# Shaping a minibinder against a GNAT acetyltransferase domain

A phenylalanine on a β-strand, with methionines and other aromatic residues for company, marks this site on the target, an acetyltransferase (GNAT) domain-containing protein from Eubacteriales.

Target sequence: MCLNEEKWLSDKYEVRKLSESDIPDIFALCKENTLYYQYCPPFVTQDSIREDMNVLPPGKQMEDKHYIGFFDHNKLIAIMDLIERFPDEKTAFIGFFMTNVLIQKRGTVTVAQRIL

Starting minibinder, 71 residues long: MKNVKIKYEYIRLIYKTDKGDIIIDIYIRSIEEDGKKADINKVFIKYPESQKKEALKLAYEYLLENIKYSN

In silico complex, binder last:
């Protein structure tokens, strides 16, 4: 099974796979998140995005990987690098998740709740 | 001097449906600097196998609405 039908992942946003033609828009989003790259060097380049679109964890194949974008009125608002069934059959792993820093914050004060 | 913390969060989402409950466990590791989240996206989502598609949809919409990144 694959998530080639990523459109269903959200009722609120348009969702689709990102491709090489999207790299300029991905770069425009990522370059604004300077704090992220301070802790996760090197800073983003169009080539590093291309590499990230193809990198896989051990034992996975490209069919398990979904490098997807979330769009609001044709504007890229979030990127998600999703790996199915990693590290086990009942787990999805997100190796990269970045939202557009120019999006107005939704939600007020959020109290983190922990379930022990 | 900057204050840097590695933060671990566990979130359990429980959604009631006409087919039963969907229980989703989300594990997040992030880095905060001076109270701001730099957000290193190590996210693991555990879901019931029989409800994988619905569970992942609910988890992704939760993450989009509730995860916040610093400028």
């Amino acid at each position: 099974m694959c998530l080639n039908e990523e459109k269903w992942l959200s009722d609120k946003y348009e969702v689709r796979k990102l491709s090489e033609s999207d790299i300029p828009d991905i770069f425009a989003l990522c370059k604004e998140n300077t704090l992220y790259y301070q802790y996760c060097p090197p800073f983003v380049t169009q080539d590093s995005i291309r590499e990230d679109m193809n990198v896989l964890p051990p034992g996975k194949q490209m069919e398990d990987k979904h490098y997807i974008g979330f769009f609001d009125h044709n504007k890229l608002i979030a990127i998600m690098d999703l790996i199915e069934r990693f590290p086990d059959e009942k787990t999805a792993f997100i190796g990269f998740f970045m939202t557009n820093v120019l999006i107005q914050k939704r939600g007020t004060v959020t109290v983190a709740q922990r379930i022990l | 001097m900057k204050n840097v913390k590695i933060k671990y969060e566990y979130i359990r989402l429980i959604y009631k449906t006409d087919k039963g409950d969907i229980i989703i466990d989300i594990y997040i590791r992030s880095i905060e600097e001076d109270g701001k989240k730099a957000d290193i996206n190590k996210v693991f989502i555990k879901y019931p196998e029989s409800q994988k598609k619905e569970a992942l949809k609910l988890a992704y919409e939760y993450l989009l609405e509730n995860i916040k990144y610093s400028n």

Every structure and outcome here comes from computer prediction, and none is measured. Each round makes substitutions in the incumbent, the best binder design so far.

## Round 1

The starting design has no reliable placement on the target, so its contacts are unknown. What do K52T and Y60F, both in the binder's helix, do?

Result: Computed binding goes up sharply, and this variant becomes the incumbent. F60 nestles against target L9, F70, M80 and L82, while T52 makes no lasting contact. Shedding a hydroxyl plausibly suits that greasy patch, though the two substitutions are not tested apart.

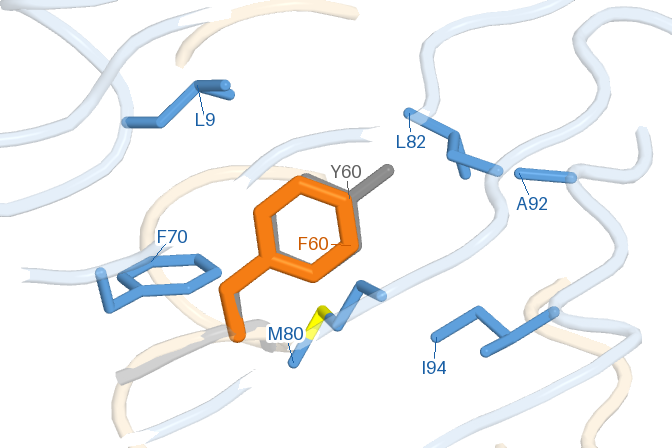
Y60F, with the old side chain gray, the new one orange, and target residues including L9, F70, M80 and L82 blue. These views use one predicted model apiece and draw its polar contacts as dashes; a bond that most other predictions lack is treated as absent in the text.

## Round 2

Binder I45, in strand 3, pairs its backbone with target A92 and rests against target I94. How does I45M fare?

Result: Computed binding goes down, so I45 stays. Methionine keeps both contacts, but binder K46 loses target T91, and binder Y47 loses its backbone bond to target K90. A β-branched residue may hold this strand in shape better.

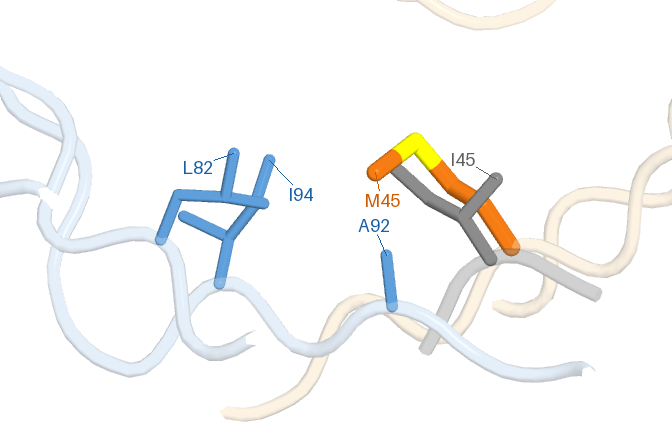
I45M beside target L82, A92 and I94.

## Round 3

Binder loop residue Y47 lies along target K90, T91 and A92, with a backbone bond to K90. Binder F60 meets target L9, F70, M80 and L82. What follows from Y47V with F60W?

Result: Computed binding drops steeply, and both are discarded. The binder no longer docks in a dependable way. Tryptophan may be too bulky for the patch, but valine could also be responsible.

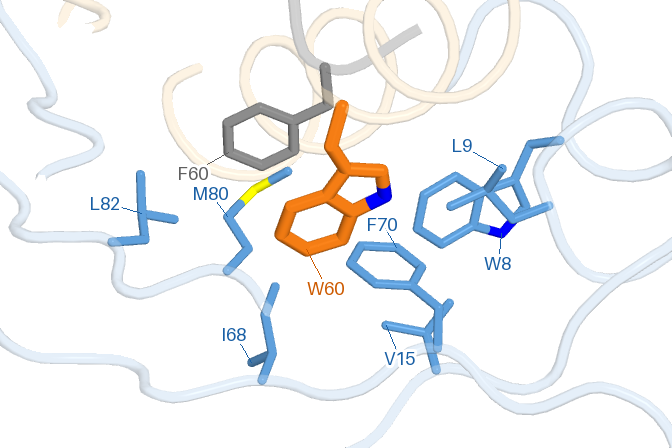
F60W with target W8, L9, F70, M80 and L82.

## Round 4

What does Y47L do alone, replacing the ring that lies along target K90, T91 and A92?

Result: Computed binding holds about level, and the incumbent stands. Leucine keeps the backbone bond to target K90 but gives up the packing. A new salt bridge from binder E49 to target K90 may help compensate.

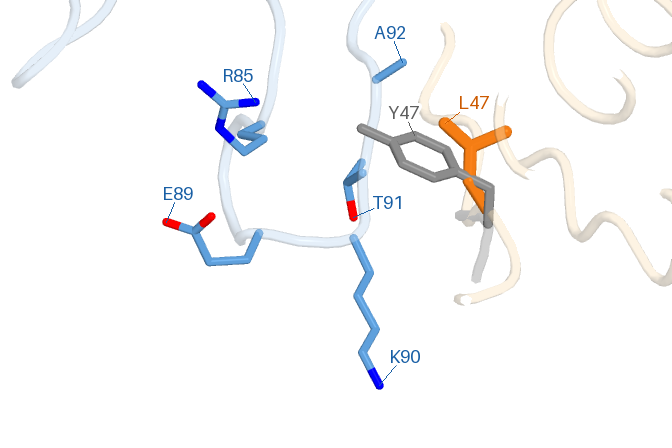
Y47L near target K90, T91 and A92.

## Round 5

Binder K42, in strand 3, grazes target F93. Binder Y69, in strand 4, contacts target N33, Y36, F97 and M98 and hydrogen-bonds to the F97 backbone. What is the effect of K42L with Y69R?

Result: The pair lowers computed binding and is dropped. In a shifted pose, L42 presses on target F93, while R69 only brushes target T108. Losing the tyrosine's contacts may outweigh the leucine's gain, though neither effect is isolated.

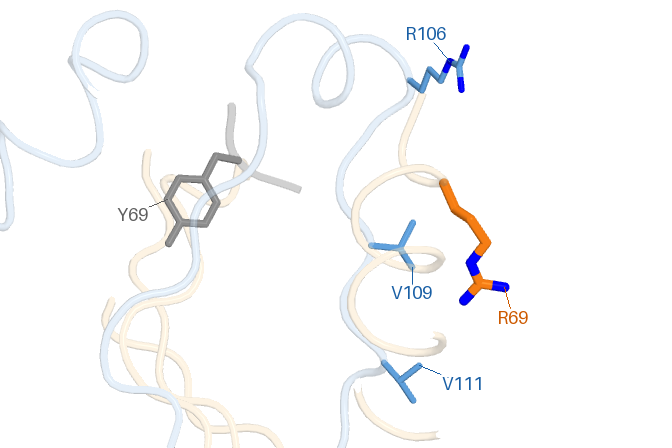
Y69R near target R106, V109 and V111, with the old binder laid onto the new pose.

## Round 6

Binder R12, in strand 1, has no consistent contact with the target. What happens with R12S?

Result: Computed binding goes down a long way, and R12 is retained. No trustworthy pose remains. The contacts do not explain this; perhaps arginine supports the binder's own fold.

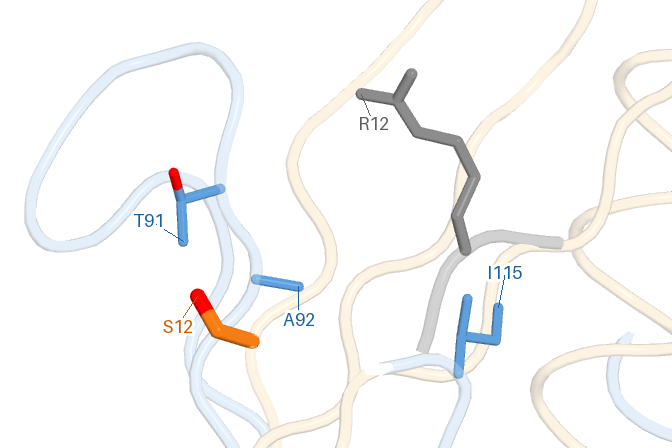
R12S near target T91, A92 and I115, with the variant laid onto the earlier design's pose.

## Round 7

Binder E9, also in strand 1, likewise lacks a regular partner on the target. How does E9P compare?

Result: Computed binding falls, leaving the incumbent in place. P9 skims target F97 in an altered pose, where binder I14 pairs with target A92 and binder E33 and A38 let go of target Y39. Proline lacks a backbone NH and may distort the strand.

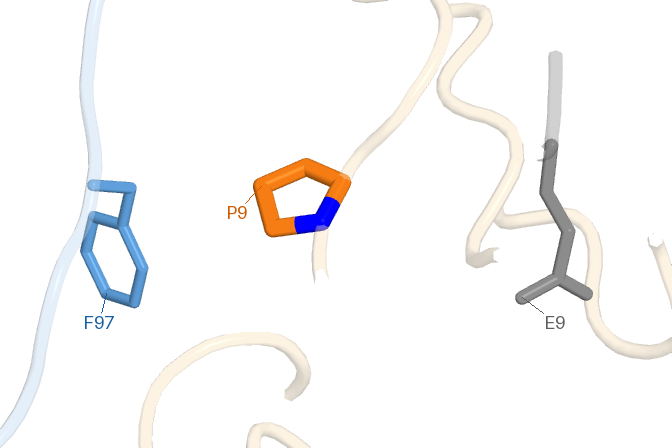
E9P and target F97, with the old binder laid onto the new pose.

## Round 8

Binder Y69 still touches target N33, Y36, F97 and M98. What does Y69H bring?

Result: Computed binding goes up, and H69 joins the incumbent. The histidine itself only grazes target K105, but the binder resettles: its I31 meets target L35, its E33 hydrogen-bonds to target Q38, and its D39 pairs backbones with target V111. The benefit probably lies in this rearrangement, despite some lost packing.

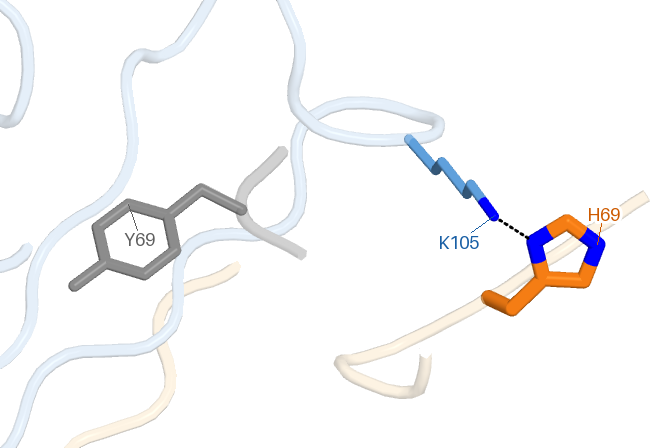
Y69H and target K105, with the old binder laid onto the new pose.

## Round 9

T52, in the binder's helix, now leans on target M1. What comes of T52K, which restores the starting residue?

Result: A rise in computed binding makes this the incumbent. The pose moves, and K52 keeps the M1 contact while forming a salt bridge with target E84. Lysine's reach and charge likely help, which also suggests that Y60F drove the gain in round 1.

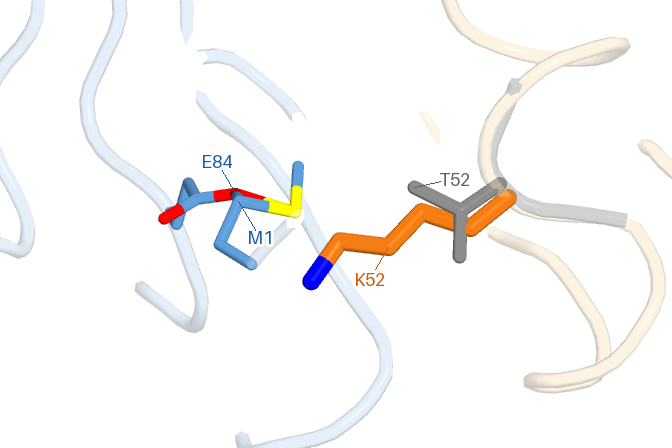
T52K with target M1 and E84.

## Round 10

Binder L63, in the helix, sits against target F97. How does L63V turn out?

Result: Computed binding goes down heavily, so leucine stays. Valine touches target M80 and F97, but the binder shifts, and its R29 and I31 lose their hold on target Y39. A shorter, β-branched side chain may suit the helix and its spacing from the target less well.

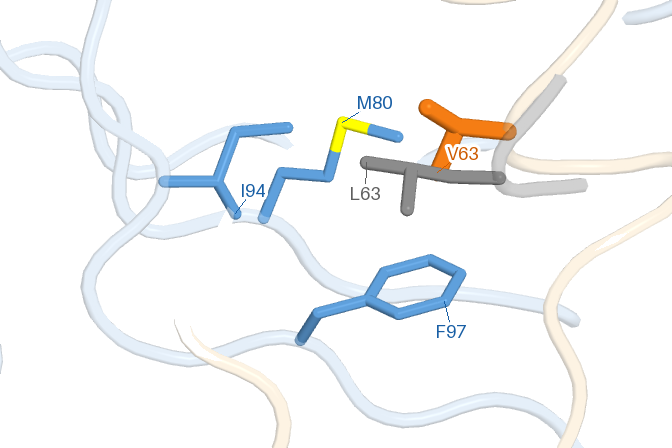
L63V among target M80, I94 and F97.

## Round 11

The binder's terminal N71 hydrogen-bonds to the backbone of target E32 and contacts target V101. What does N71S do?

Result: There is little change in computed binding, and N71 remains. Serine gives up both contacts and lightly touches target K105, suggesting that the tail's contacts contribute little.

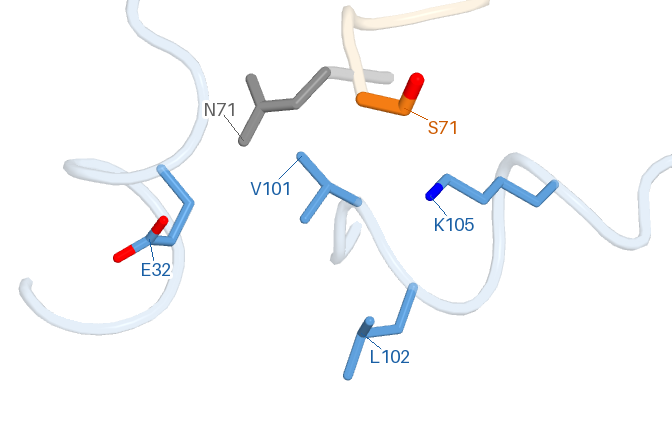
N71S near target E32, V101 and K105.

## Round 12

Binder L64, in the helix, touches target Y13, F70 and F97. What is the outcome of L64Y?

Result: Computed binding goes up, and Y64 is carried forward. Tyrosine leaves target F70, keeps Y13 and F97, and adds I77, A78, T99 and K105, with a backbone hydrogen bond to K105. The larger ring appears to fill a partly polar recess that leucine cannot span.

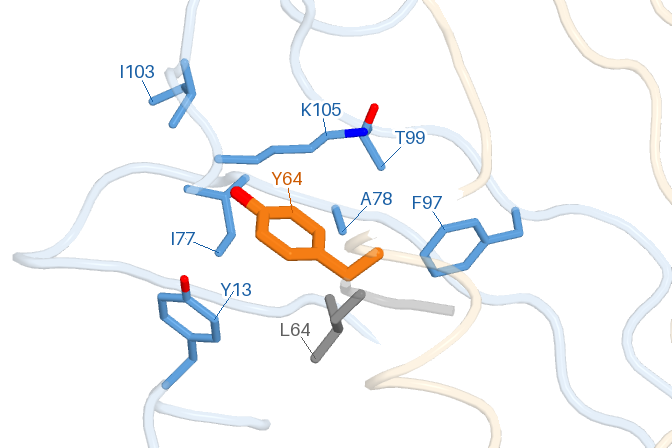
L64Y amid target Y13, I77, A78, F97, T99 and K105.

## Round 13

Binder R29, in strand 2, hydrogen-bonds to the backbone of target Y39, and binder Y64 occupies the recess beside target F97. What about R29M with Y64L?

Result: Computed binding plunges, and neither is kept. The pose changes, M29 finds no stable partner, and L64 contacts target Y13, F70, M80 and F97. The fall exceeds the gain in round 12, so losing arginine's hydrogen bond probably adds to the cost.

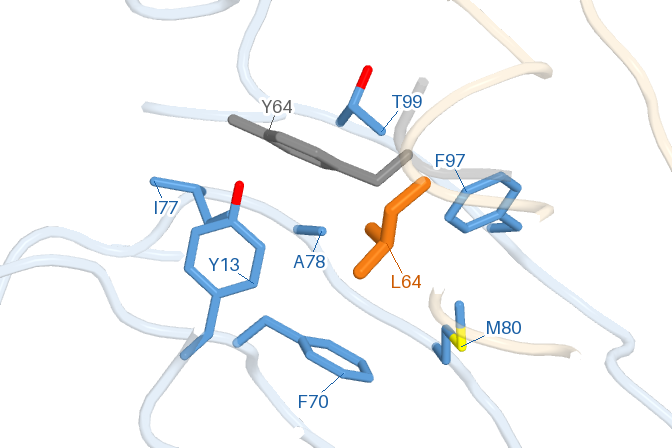
Y64L with target Y13, F70, M80 and F97.

## Round 14

In the incumbent, binder loop residue Y47 rests only on target A92. How does Y47H perform?

Result: A large drop in computed binding keeps Y47 in place. Histidine contacts target K90 and T91 and pairs with the K90 backbone, but the binder moves, and its I6, I31 and E33 lose contacts with target Y39, L35 and Q38. Since leucine is tolerated in round 4, this position may prefer hydrophobic bulk.

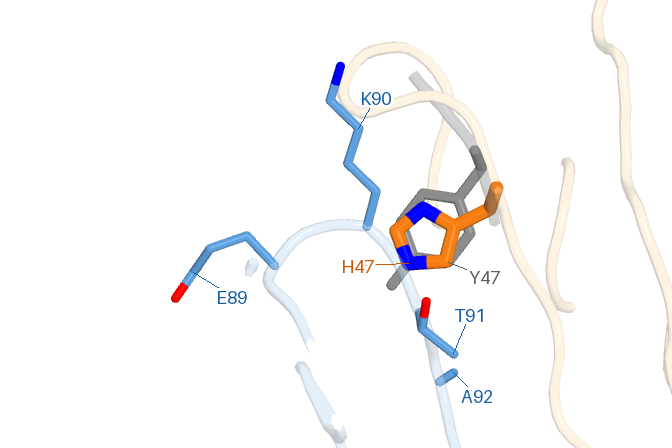
Y47H beside target K90, T91 and A92.

## Round 15

Binder N41, in strand 3, hydrogen-bonds to the backbone of target F97, while binder K53, in the helix, lies on target W8. What do N41P and K53E do together?

Result: Computed binding is essentially unchanged, as is the incumbent. P41 only skims target I94, G95 and F97, and E53 still lies on W8. Neither the hydrogen bond nor the positive charge seems essential, unless the effects cancel.

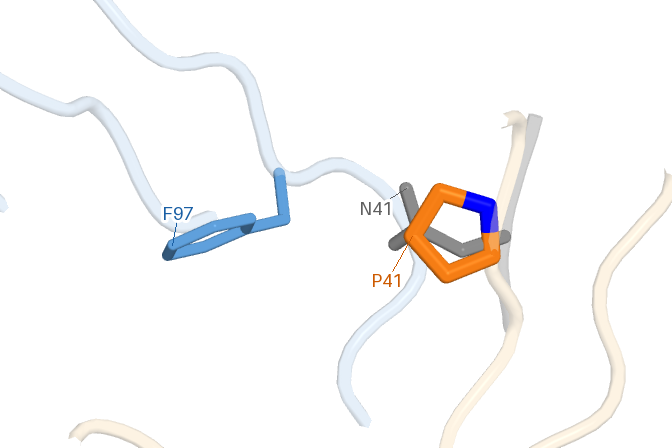
N41P next to target F97.

## Round 16

Binder L56, in the helix, contacts target W8, L9 and L82. What follows from L56F?

Result: Computed binding stays about the same, so L56 is kept. Phenylalanine preserves those contacts and also reaches target E84 and A92. Either hydrophobic side chain apparently covers the patch well enough.

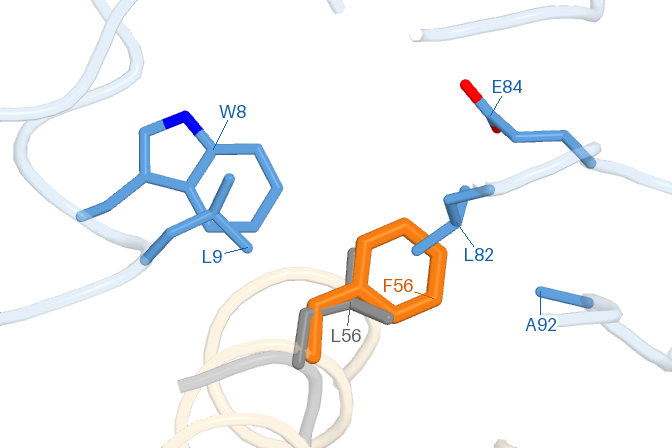
L56F with target W8, L9, L82, E84 and A92.

## Round 17

Binder E65, in the helix, has only glancing contact with target K105, G107 and T108. How does E65A fare?

Result: Computed binding hardly moves, and the incumbent carries on. Alanine makes no persistent contact, consistent with a position at the margin of the interface.

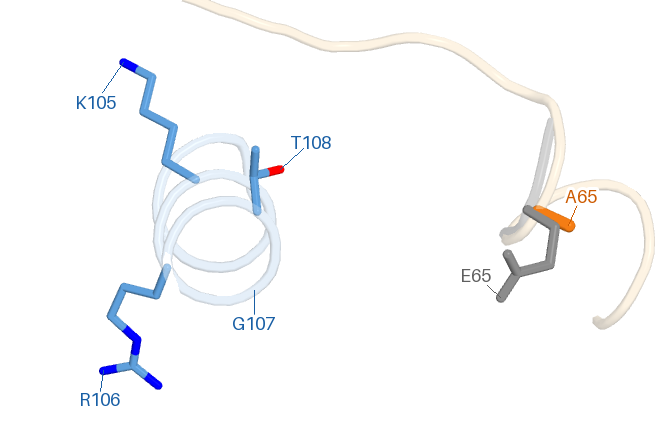
E65A near target K105, G107 and T108.

## Round 18

Binder K37, in strand 3, brushes target N33 and L35, and binder L63 rests on target F97. What happens with K37Q plus L63V?

Result: Computed binding goes down, and the pair is set aside. Q37 grazes target L35 and V63 still meets F97, but binder N41 loses its bond to F97, and binder L56 and K57 part from target L9. Given round 10, valine is the likelier cause.

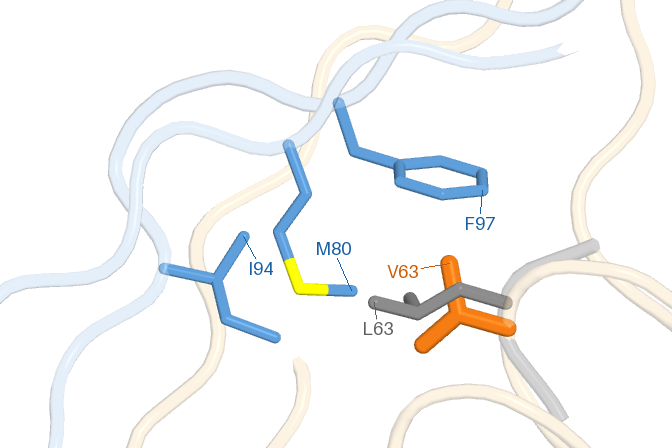
L63V beside target M80, I94 and F97.

## Round 19

Binder E54, in the helix, makes no sustained contact with the target. What does the charge reversal E54R do?

Result: Computed binding goes down sharply, and E54 stays. Arginine finds no steady partner either, yet the pose shifts, pulling binder I6 and I31 off target Y39. Local contacts offer no explanation, though a disturbed charge balance within the binder is possible.

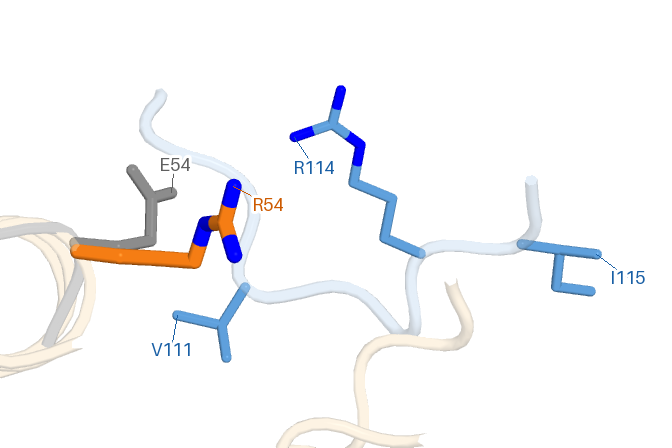
E54R with target V111, R114 and I115.

## The best design

The incumbent from round 12 is the best overall. It differs from the start by Y60F, L64Y and Y69H, with far better computed binding and a confidently predicted interface.

Final sequence: MKNVKIKYEYIRLIYKTDKGDIIIDIYIRSIEEDGKKADINKVFIKYPESQKKEALKLAFEYLYENIKHSN

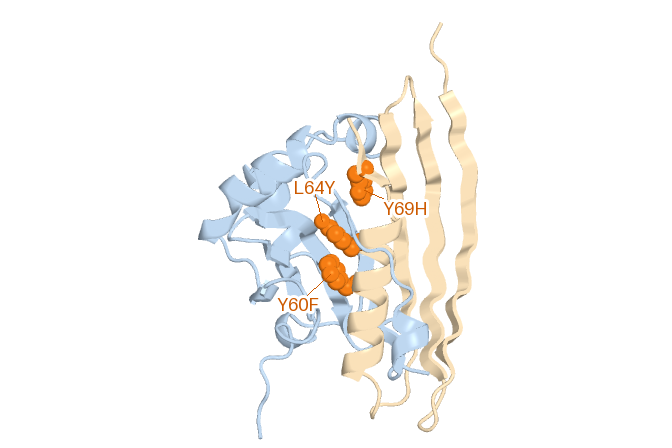
The whole final complex, with the target pale blue, the binder pale orange and the side chains that differ from the start as orange spheres.

## What this target wants

The predictions favor a binder helix with a hydrophobic face over target F97 and its neighbors. On that helix they favor phenylalanine at 60 against target F70 and M80, leucine at 63 on F97, and tyrosine at 64 reaching target I77, A78 and T99. Binder position 56 accepts leucine or phenylalanine, and lysine at 52 complements target E84.

Binder strand 3 supplies a second modelled anchor, with β-branched V43 and I45 pairing backbones with target I94 and A92, followed by tyrosine, or possibly leucine, at loop position 47. A third grips target L35, Q38 and Y39 through the binder's hydrophobic I6, I31 and I40 and its hydrogen-bonding R29 and E33. Histidine is favored at binder position 69, where it ends up hydrogen-bonded to target T99.

In the binder, the predictions disfavor valine at 63, methionine at 45, histidine at 47 and proline at 9, and cast doubt on tryptophan at 60 and methionine at 29, each tried only in a pair. E65 and N71 look more forgiving. The predictions also favor keeping R12 and E54, a reminder that a residue without target contacts is not necessarily free to change.